The target is phosphoserine phosphatase 1: MKYLILVRHAKSDWGNPSLRDFDRPLNERGKKDAPEMAGRLKSKKIKIDGIYTSAAKRAAKTAKAFAETMDIKNKHFHFKEDLYLASPEIFQEVITDADNDYETIALFSHNEGITYFANRLTNVRIDNIPTCGVFAVKINCDRWKDFEKAEKEFWFFDYPKNVTTAS

The starting binder is a nanobody, numbered sequentially along its chain rather than by an antibody scheme: EVQLVESGGGLVQPGGSLRLSCAASGFTFSRSAMYWVRQAPGKGLEWVSEIYGRTGITKYPDSVKGRFTISRDNAKNTLYLQMNSLRPEDTAVYYCAKNKNTTYGVTGDYRGQGTLVTVSS

Predicted structure:
């Protein structure tokens, strides 16, 4: 059994129009939400074996907050240029090529591709993964290369403004 | 070795057009995000367009949106910037660029030597 966690980057800052999109940072809300959402995964006893993240600043910073909160070592933290504004097909490629020593992987990327991809995995349909939203599925396979044909089961969906987990 | 060579700059009147080219080598061009930056006299670098490798998504700041168009020809390993409705404030040295991706993330960029665009009556 393999476990896939999809994370849309946390809320970003639009205050500097001279920055290219790749370089947009997290805003103050995003800096708070990222460690909080990682803490919710930790409280569920979820262990992430490997992180694959877009190198764009907002995604990388979100992923680093998860790695720090969940004690994930740098050797298990991977930048994937292709995850920047990725299409569903690119998500599938990254997952298929994932390290088989990883049972649980987390991918950090962007809308709208991450929502489109999440909606093709199981019978669960969502309108949108909000910023720092976490969509997770269980994959009935032994190897990531078998991901495409494997049966997939919805695991959970959580996000910062979820009423049951909000303070 | 990553090499980027810009060309196509020159003197043009306000309202005119220019097309810049960037010949690229030393990396997988078709998979790489590419961008244009410019430096006006006495100013810092300003981003003016971006094109993503595999998705082909393009991005522009408000200052050039609707006037500039980034494009690429993967068969020729060439990046383009079509600049229309040029204004005196577009006067700058224009560079094509790509991120320097490492195992530690993006640690800078590769840029060419640039091509000068002068917009003046």
């Amino acid at each position: 059994m393999k476990y896939l966690i999809l994370v849309r980057h946390a809320k970003s800052d639009w205050g500097n129009p001279s920055l290219r999109d790749f370089d947009r940072p997290l805003n103050e809300r995003g800096k708070k939400d990222a460690p909080e959402m990682a803490g919710r995964l930790k409280s569920k006893k979820i262990k992430i074996d490997g992180i694959y993240t877009s190198a764009a600043k907002r995604a990388a910073k979100t992923a680093k907050a998860f790695a720090e909160t969940m004690d994930i070592k740098n050797k298990h933290f991977h930048f994937k240029e292709d995850l920047y504004l990725a299409s569903p097909e690119i998500f599938q490629e990254v997952i298929t090529d994932a390290d088989n020593d990883y049972e649980t992987i987390a991918l950090f990327s962007h809308n709208e591709g991450i929502t489109y991809f999440a909606n093709r995995l199981t019978n669960v349909r969502i309108d949108n993964i909000p910023t720092c939203g976490v969509f997770a599925v269980k994959i009935n396979c032994d190897r990531w290369k078998d991901f495409e044909k494997a049966e997939k089961e919805f695991w959970f969906f959580d996000y910062p403004k979820n009423v049951t987990t909000a303070s | 070795e990553v090499q980027l060579v810009e060309s196509g700059g020159g003197l043009v009147q306000p309202g005119g057009s220019l097309r810049l080219s960037c010949a690229a080598s030393g990396f997988t061009f078709s998979r790489s995000a590419m961008y244009w930056v410019r430096q006006a006299p006495g100013k810092g670098l300003e981003w003016v367009s971006e094109i993503y490798g595999r998705t082909g998504i393009t991005k522009y700041p408000d200052s050039v949106k609707g006037r500039f168009t980034i494009s690429r020809d993967n068969a020729k390993n060439t990046l383009y910037l079509q600049m229309n409705s040029l204004r005196p404030e577009d006067t700058a040295v224009y560079y094509c660029a790509k991120n320097k991706n490492t195992t530690y993330g993006v640690t800078g960029d590769y840029r060419g030597q640039g091509t000068l665009v002068t917009v003046s009556s």

The site spans loops and helices of the target. One stretch presents Leu19, Arg20, Asp21 and Phe22; another mixes acidic Glu81, Asp82 and Glu93 with the more hydrophobic Tyr84, Leu85 and Ile90. All structures and binding changes here are computed, not measured in the lab. Each trial modifies the best design so far, the incumbent, and is compared with it.

## Trial 1: N101I

N101I, in CDR3, is predicted to strengthen binding and is kept. Asn101 hydrogen-bonds to target Glu81, whereas isoleucine rests against both Glu81 and Ala55. Nonpolar packing seems to be worth more here than an interaction that water can also supply.

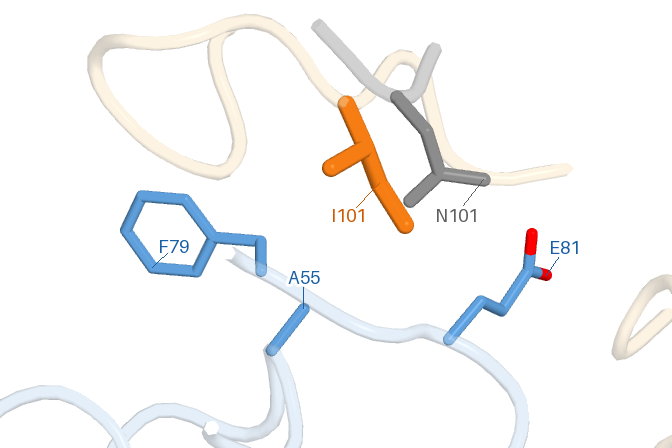
N101I beside target Ala55, Phe79 and Glu81, with the old side chain gray, the new one orange and target residues blue. Only one of the repeated predictions is pictured each time, with dashes for its possible hydrogen bonds; the discussion ignores those that don't recur across predictions.

## Trial 2: E50Y

With E50Y, in CDR2, computed binding drops sharply, so the incumbent stays. Glu50 forms a salt bridge with target Arg20, which neutral tyrosine cannot replace. That loss is a plausible cause, though the tyrosine's placement is too uncertain to interpret.

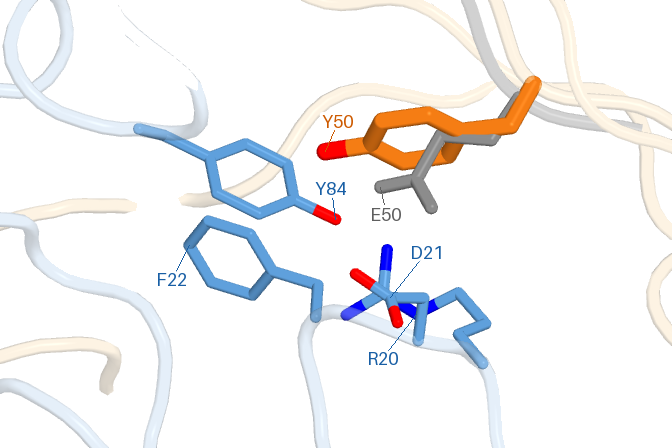
E50Y with target Arg20, Asp21, Phe22 and Tyr84.

## Trial 3: V106W

The calculation disfavors V106W, in CDR3, and valine remains. Val106 lies against target Phe22 and Ala55. Tryptophan keeps both, reaches Lys57 and Ala60, and hydrogen-bonds to the Ala55 backbone. The added contacts do not explain the decline; perhaps the large ring is awkward to accommodate.

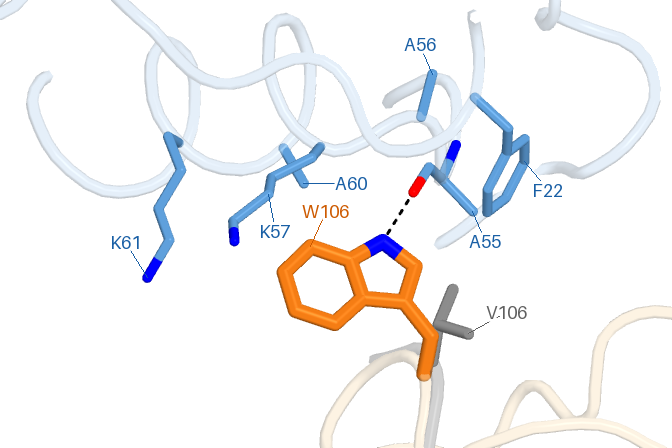
V106W among target Phe22, Ala55, Lys57 and Ala60.

## Trial 4: R31H and E50Q

Pairing R31H in CDR1 with E50Q makes the modelled interaction much weaker, and both are dropped. In the incumbent, Arg31 forms a salt bridge with target Glu93; histidine only grazes Glu81 and Asp82. Gln50 trades the bridge to target Arg20 for a hydrogen bond to Tyr84. Lost charge pairing probably matters, but the two effects cannot be separated.

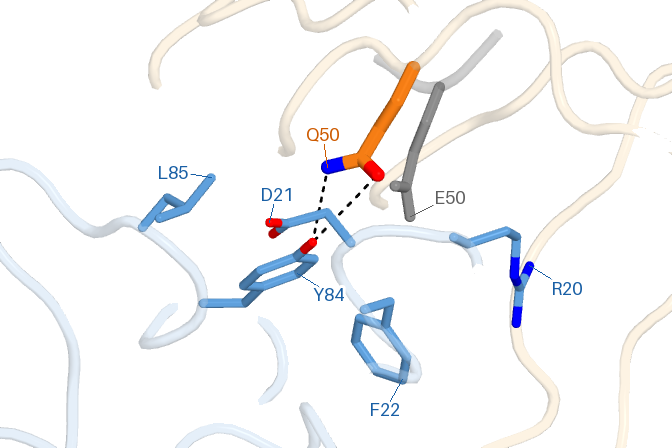
E50Q with target Arg20, Asp21 and Tyr84.

## Trial 5: Y35D

Y35D, in CDR1, is predicted to weaken binding and is discarded. Tyr35 lies against target Arg20. Aspartate keeps that contact and adds a salt bridge, while binder Lys98 pairs with target Glu81. An aromatic face may suit arginine's flat, charged end better than another acid near binder Glu50.

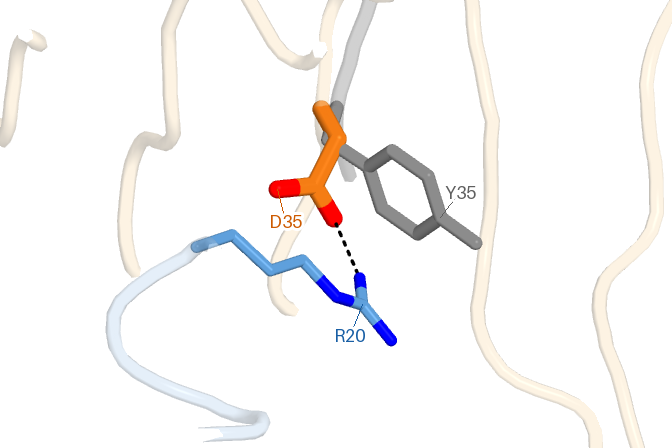
Y35D next to target Arg20.

## Trial 6: Y35W and Y104L

Together, Y35W and the CDR3 change Y104L are predicted to be neutral, leaving the incumbent in place. Trp35 extends from target Arg20 to Phe22, while position 104 stays marginal near target Phe79. Binder Glu50 and Asn99 lose their bonds to Arg20, but binder Lys59, Lys98 and Asp109 gain salt bridges to Asp21, Glu81 and Arg20, respectively. Gains and losses may cancel.

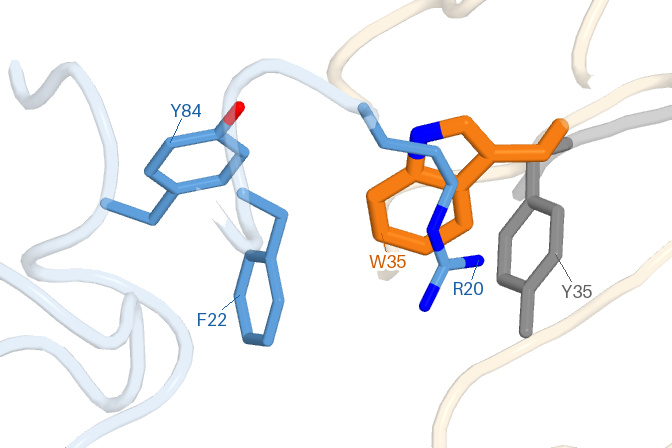
Y35W with target Arg20, Phe22 and Tyr84.

## Trial 7: T103R

Computed binding goes up with T103R, in CDR3, giving a new incumbent. Threonine skims target Phe79, and arginine adds only glancing contact with Asn74 and Lys75. Such faint contacts leave the gain unexplained.

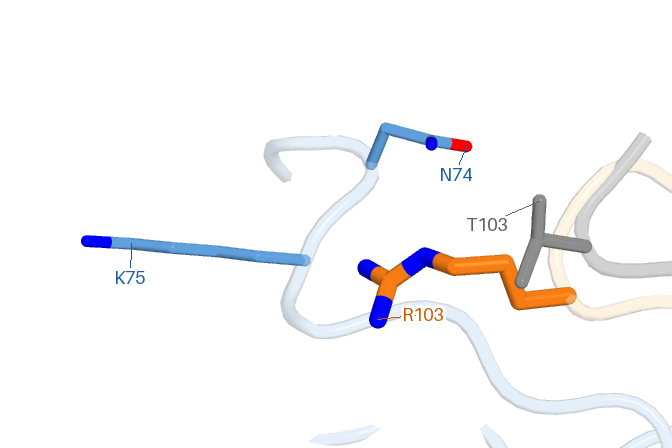
T103R near target Asn74 and Lys75.

## Trial 8: Y35R

Y35R is strongly disfavored by the calculation, so tyrosine stays. The new arginine still touches target Arg20 but brings a positive charge close to it, making repulsion a likely cause. Binder Trp47 also loses contact with target Ser18 and Leu19, and binder Tyr52 exchanges its hydrogen bond to Asp21 for contact with Phe22.

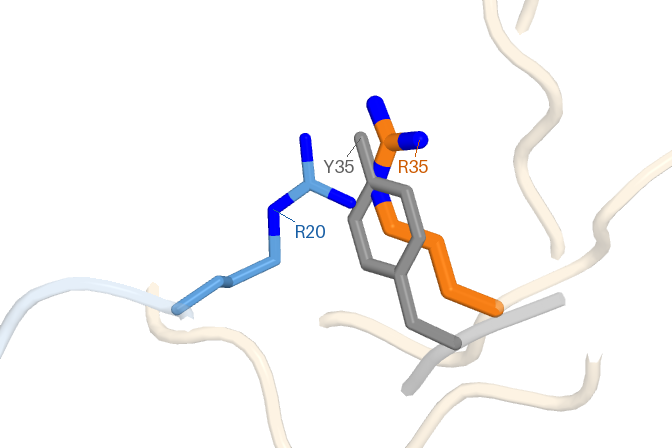
Y35R beside target Arg20.

## Trial 9: Y35D and K59N

Combining Y35D with K59N in CDR2 is predicted to weaken binding greatly; neither is kept. Asp35 again replaces aromatic packing with a salt bridge to target Arg20. Lys59 rests against target Asp21, which the shorter asparagine hardly reaches. This may compound the cost of Y35D, though the incumbent has changed since trial 5.

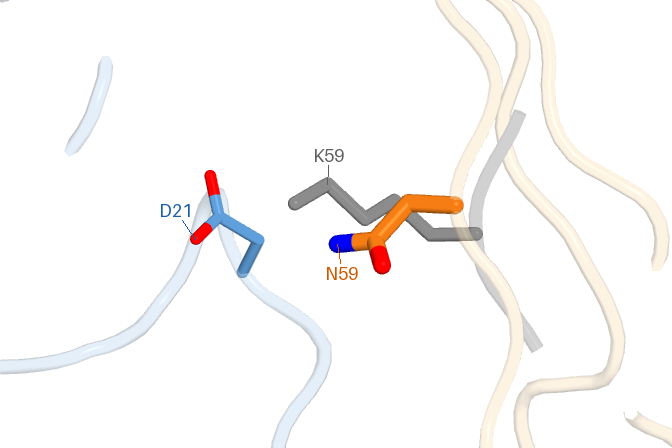
K59N near target Asp21.

## Trial 10: Y52I and R103E

The modelled interaction gets stronger with Y52I in CDR2 and R103E, and both carry forward. Ile52 gives up tyrosine's hydrogen bonds to target Asp21 and Tyr84 but still packs against Tyr84 and Leu85. Binder Glu50 gains a hydrogen bond to Tyr84, and binder Thr55 meets Ala86. Glu103 merely brushes target Phe79. A smaller residue at 52 may let CDR2 settle closer, but neither change is tested alone.

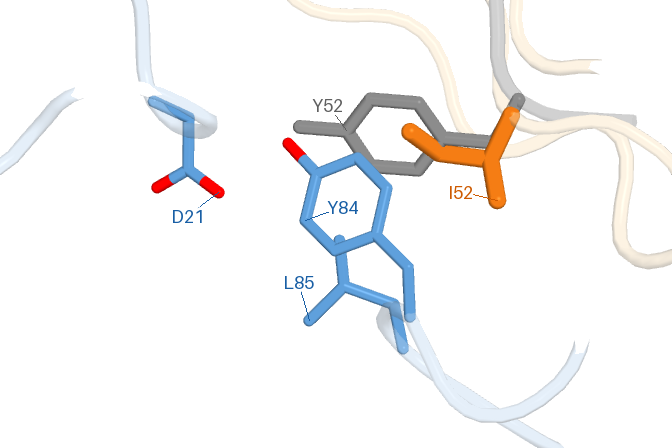
Y52I with target Asp21, Tyr84 and Leu85.

## Trial 11: V106T

V106T leaves computed binding about level, and the incumbent stands. Threonine contacts target Phe22 as valine does. Their similar branched shapes suggest that size matters more here than strict hydrophobicity.

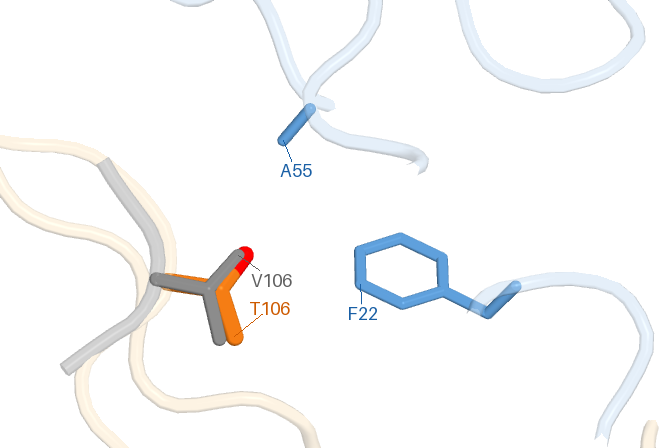
V106T beside target Phe22 and Ala55.

## Trial 12: N99Y

N99Y, in CDR3, is predicted to be highly deleterious and is rejected. Asn99 hydrogen-bonds to target Arg20 and touches Phe22; tyrosine contacts both without that bond. Binder Tyr35 gains a hydrogen bond to Arg20, but Glu50 loses its salt bridge. The added bulk probably disturbs the arrangement around this arginine.

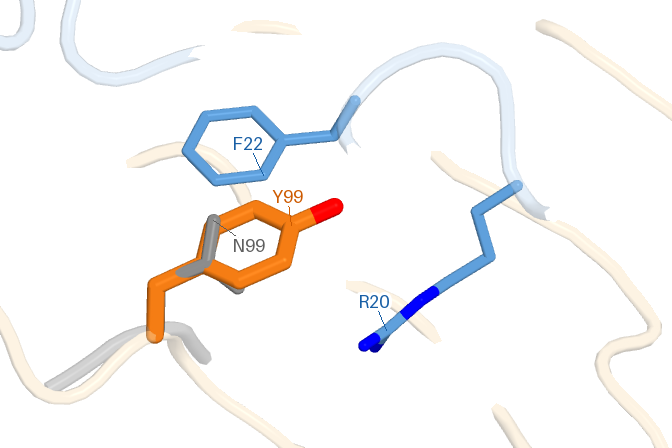
N99Y with target Arg20 and Phe22.

## Trial 13: T55H and K59S

Computed binding goes down with the CDR2 changes T55H and K59S, so neither is adopted. Thr55 and Lys59 touch target Ala86 and Asp21, respectively, while their replacements find no stable partner. Binder Trp47 loses a hydrogen bond to the Leu19 backbone, and binder Arg54 its bridge to Asp82. New contacts with target Glu81 and Asp82 elsewhere apparently fail to compensate.

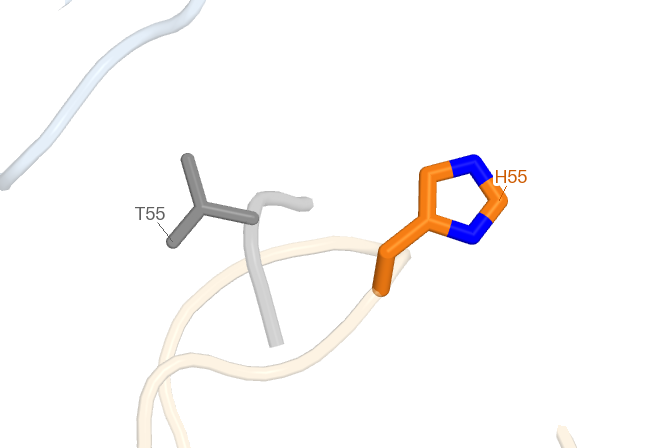
T55H, with the old binder overlaid on the new pose and no target residue close enough to draw.

## Trial 14: I52V and R54S

The calculation favors I52V with R54S, both in CDR2, and they join the incumbent. Val52 preserves packing against target Tyr84 and Leu85. Ser54 gives up arginine's salt bridges to target Asp82 and Glu93, keeps touching Ile90 and hydrogen-bonds to the Ser87 backbone. Binder Thr55 bonds to the Leu85 backbone, and binder Arg31 reaches Ile90.

Smaller side chains may allow a closer fit, though the credit belongs to the pair. There are apparent costs too: binder Ala33 loses its backbone hydrogen bond to Glu81, and binder Glu50 approaches the similarly charged Asp21.

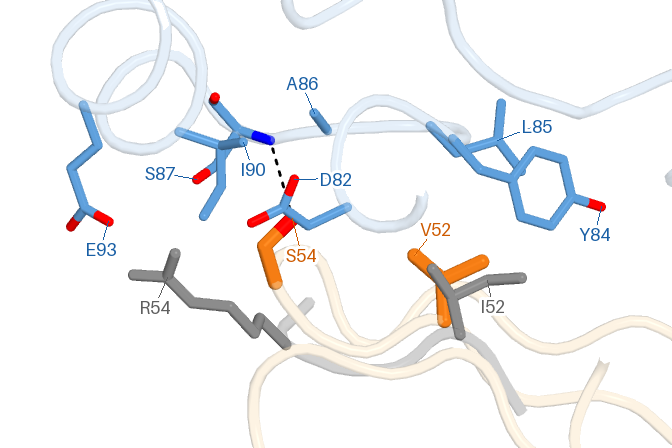
R54S and I52V with target Asp82, Tyr84, Leu85, Ser87, Ile90 and Glu93.

## Trial 15: K59Y and N99S

K59Y with N99S makes little difference to predicted binding, so the incumbent holds. Tyr59 retains contact with target Asp21 and adds Leu85, while binder Val106 loses Ala55. Ser99 preserves asparagine's hydrogen bond to target Arg20 and its contact with Phe22, suggesting that a small polar residue suffices.

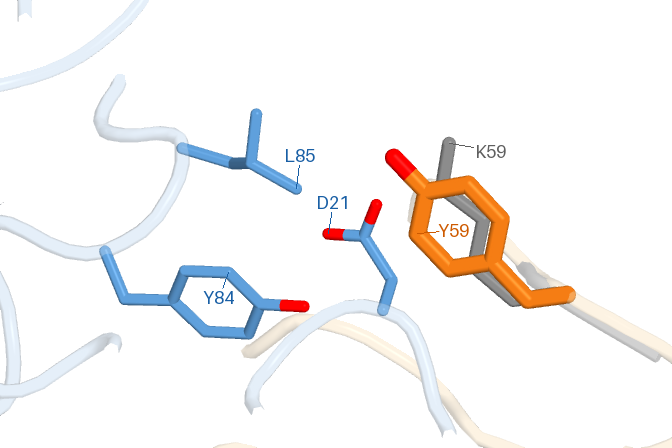
K59Y near target Asp21, Tyr84 and Leu85.

## Trial 16: I101R

The modelled interaction becomes far weaker with I101R, and isoleucine is retained. Arginine loses target Ala55 and touches Glu81 without forming a salt bridge. Binder Arg31, Ala33 and Ser54 also lose contacts with Ile90, Tyr84 and Ser87, respectively. A long, charged side chain may unsettle the wider interface despite the nearby acid.

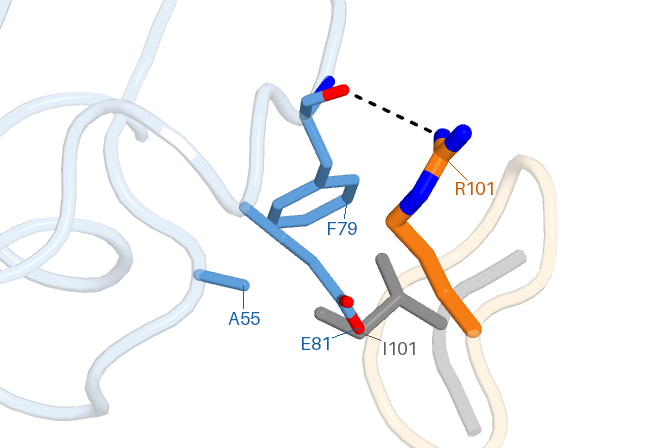
I101R with target Ala55, Phe79 and Glu81.

## Trial 17: E103Y and G105I

E103Y and G105I, in CDR3, are jointly predicted to be deleterious and are set aside. Both positions only graze target Phe79, before and after. Binder Ile101 gains contact with Phe79, and binder Tyr104 with Lys64 and Asn74, but Arg31 leaves target Ile90 and Ser54 loses its bond to target Ser87. Replacing flexible glycine may reshape the loop, although its effect is not isolated.

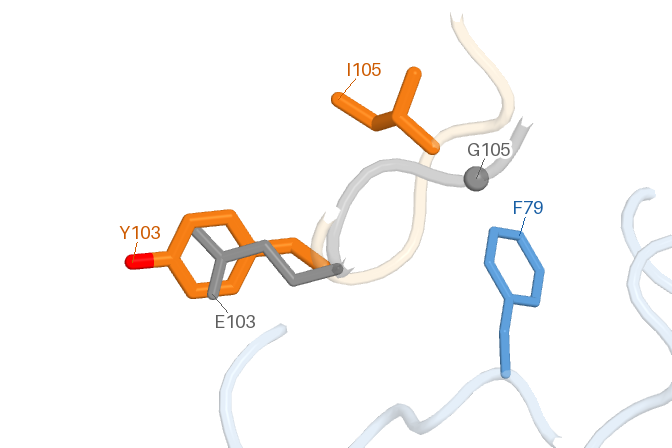
E103Y and G105I near target Phe79.

## Trial 18: Y104N

Y104N is predicted to be neutral, and the incumbent is unchanged. Tyrosine and asparagine alike make scant contact with target Phe79, so the ring appears to contribute little.

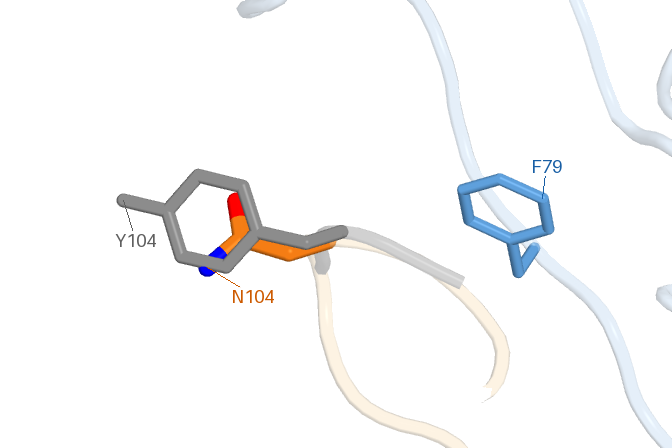
Y104N near target Phe79.

## The final design

The best design carries Y52V, R54S, N101I and T103E. The calculation strongly favors it over the start and places its interface with confidence.

Its sequence is: EVQLVESGGGLVQPGGSLRLSCAASGFTFSRSAMYWVRQAPGKGLEWVSEIVGSTGITKYPDSVKGRFTISRDNAKNTLYLQMNSLRPEDTAVYYCAKNKITEYGVTGDYRGQGTLVTVSS

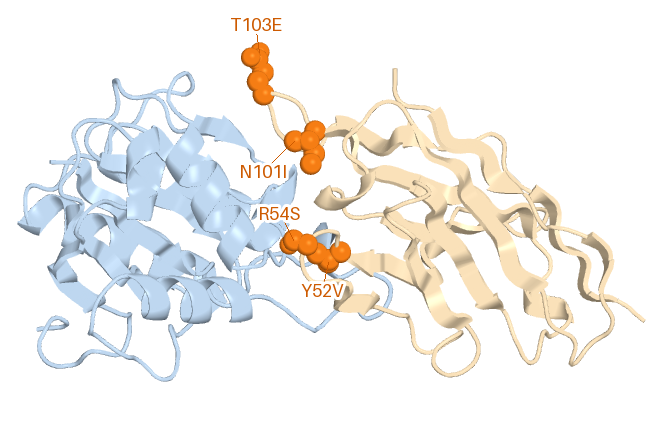
The final complex, with the target pale blue, the binder pale orange and side chains that differ from the start as orange spheres.

The predictions favor a binder that surrounds target Arg20 with an acid at position 50, an aromatic ring at 35 and a small hydrogen-bonding residue at 99, supported by framework Trp47. Along target Tyr84 to Ile90, they favor a compact CDR2, with an aliphatic residue at 52 and small hydroxyl-bearing residues at 54 and 55 that reach the target backbone.

In CDR3, the preference is for a hydrophobic residue at 101 against target Ala55 and a small branched one at 106 against Phe22. Binder Arg31 and Lys98 complement the target's acidic patch, while positions 103 and 104 show no clear contact requirement. The changes to avoid, by these predictions, are removing the acid at 50, placing either charge at 35 or arginine at 101, and adding large rings at 99 or 106.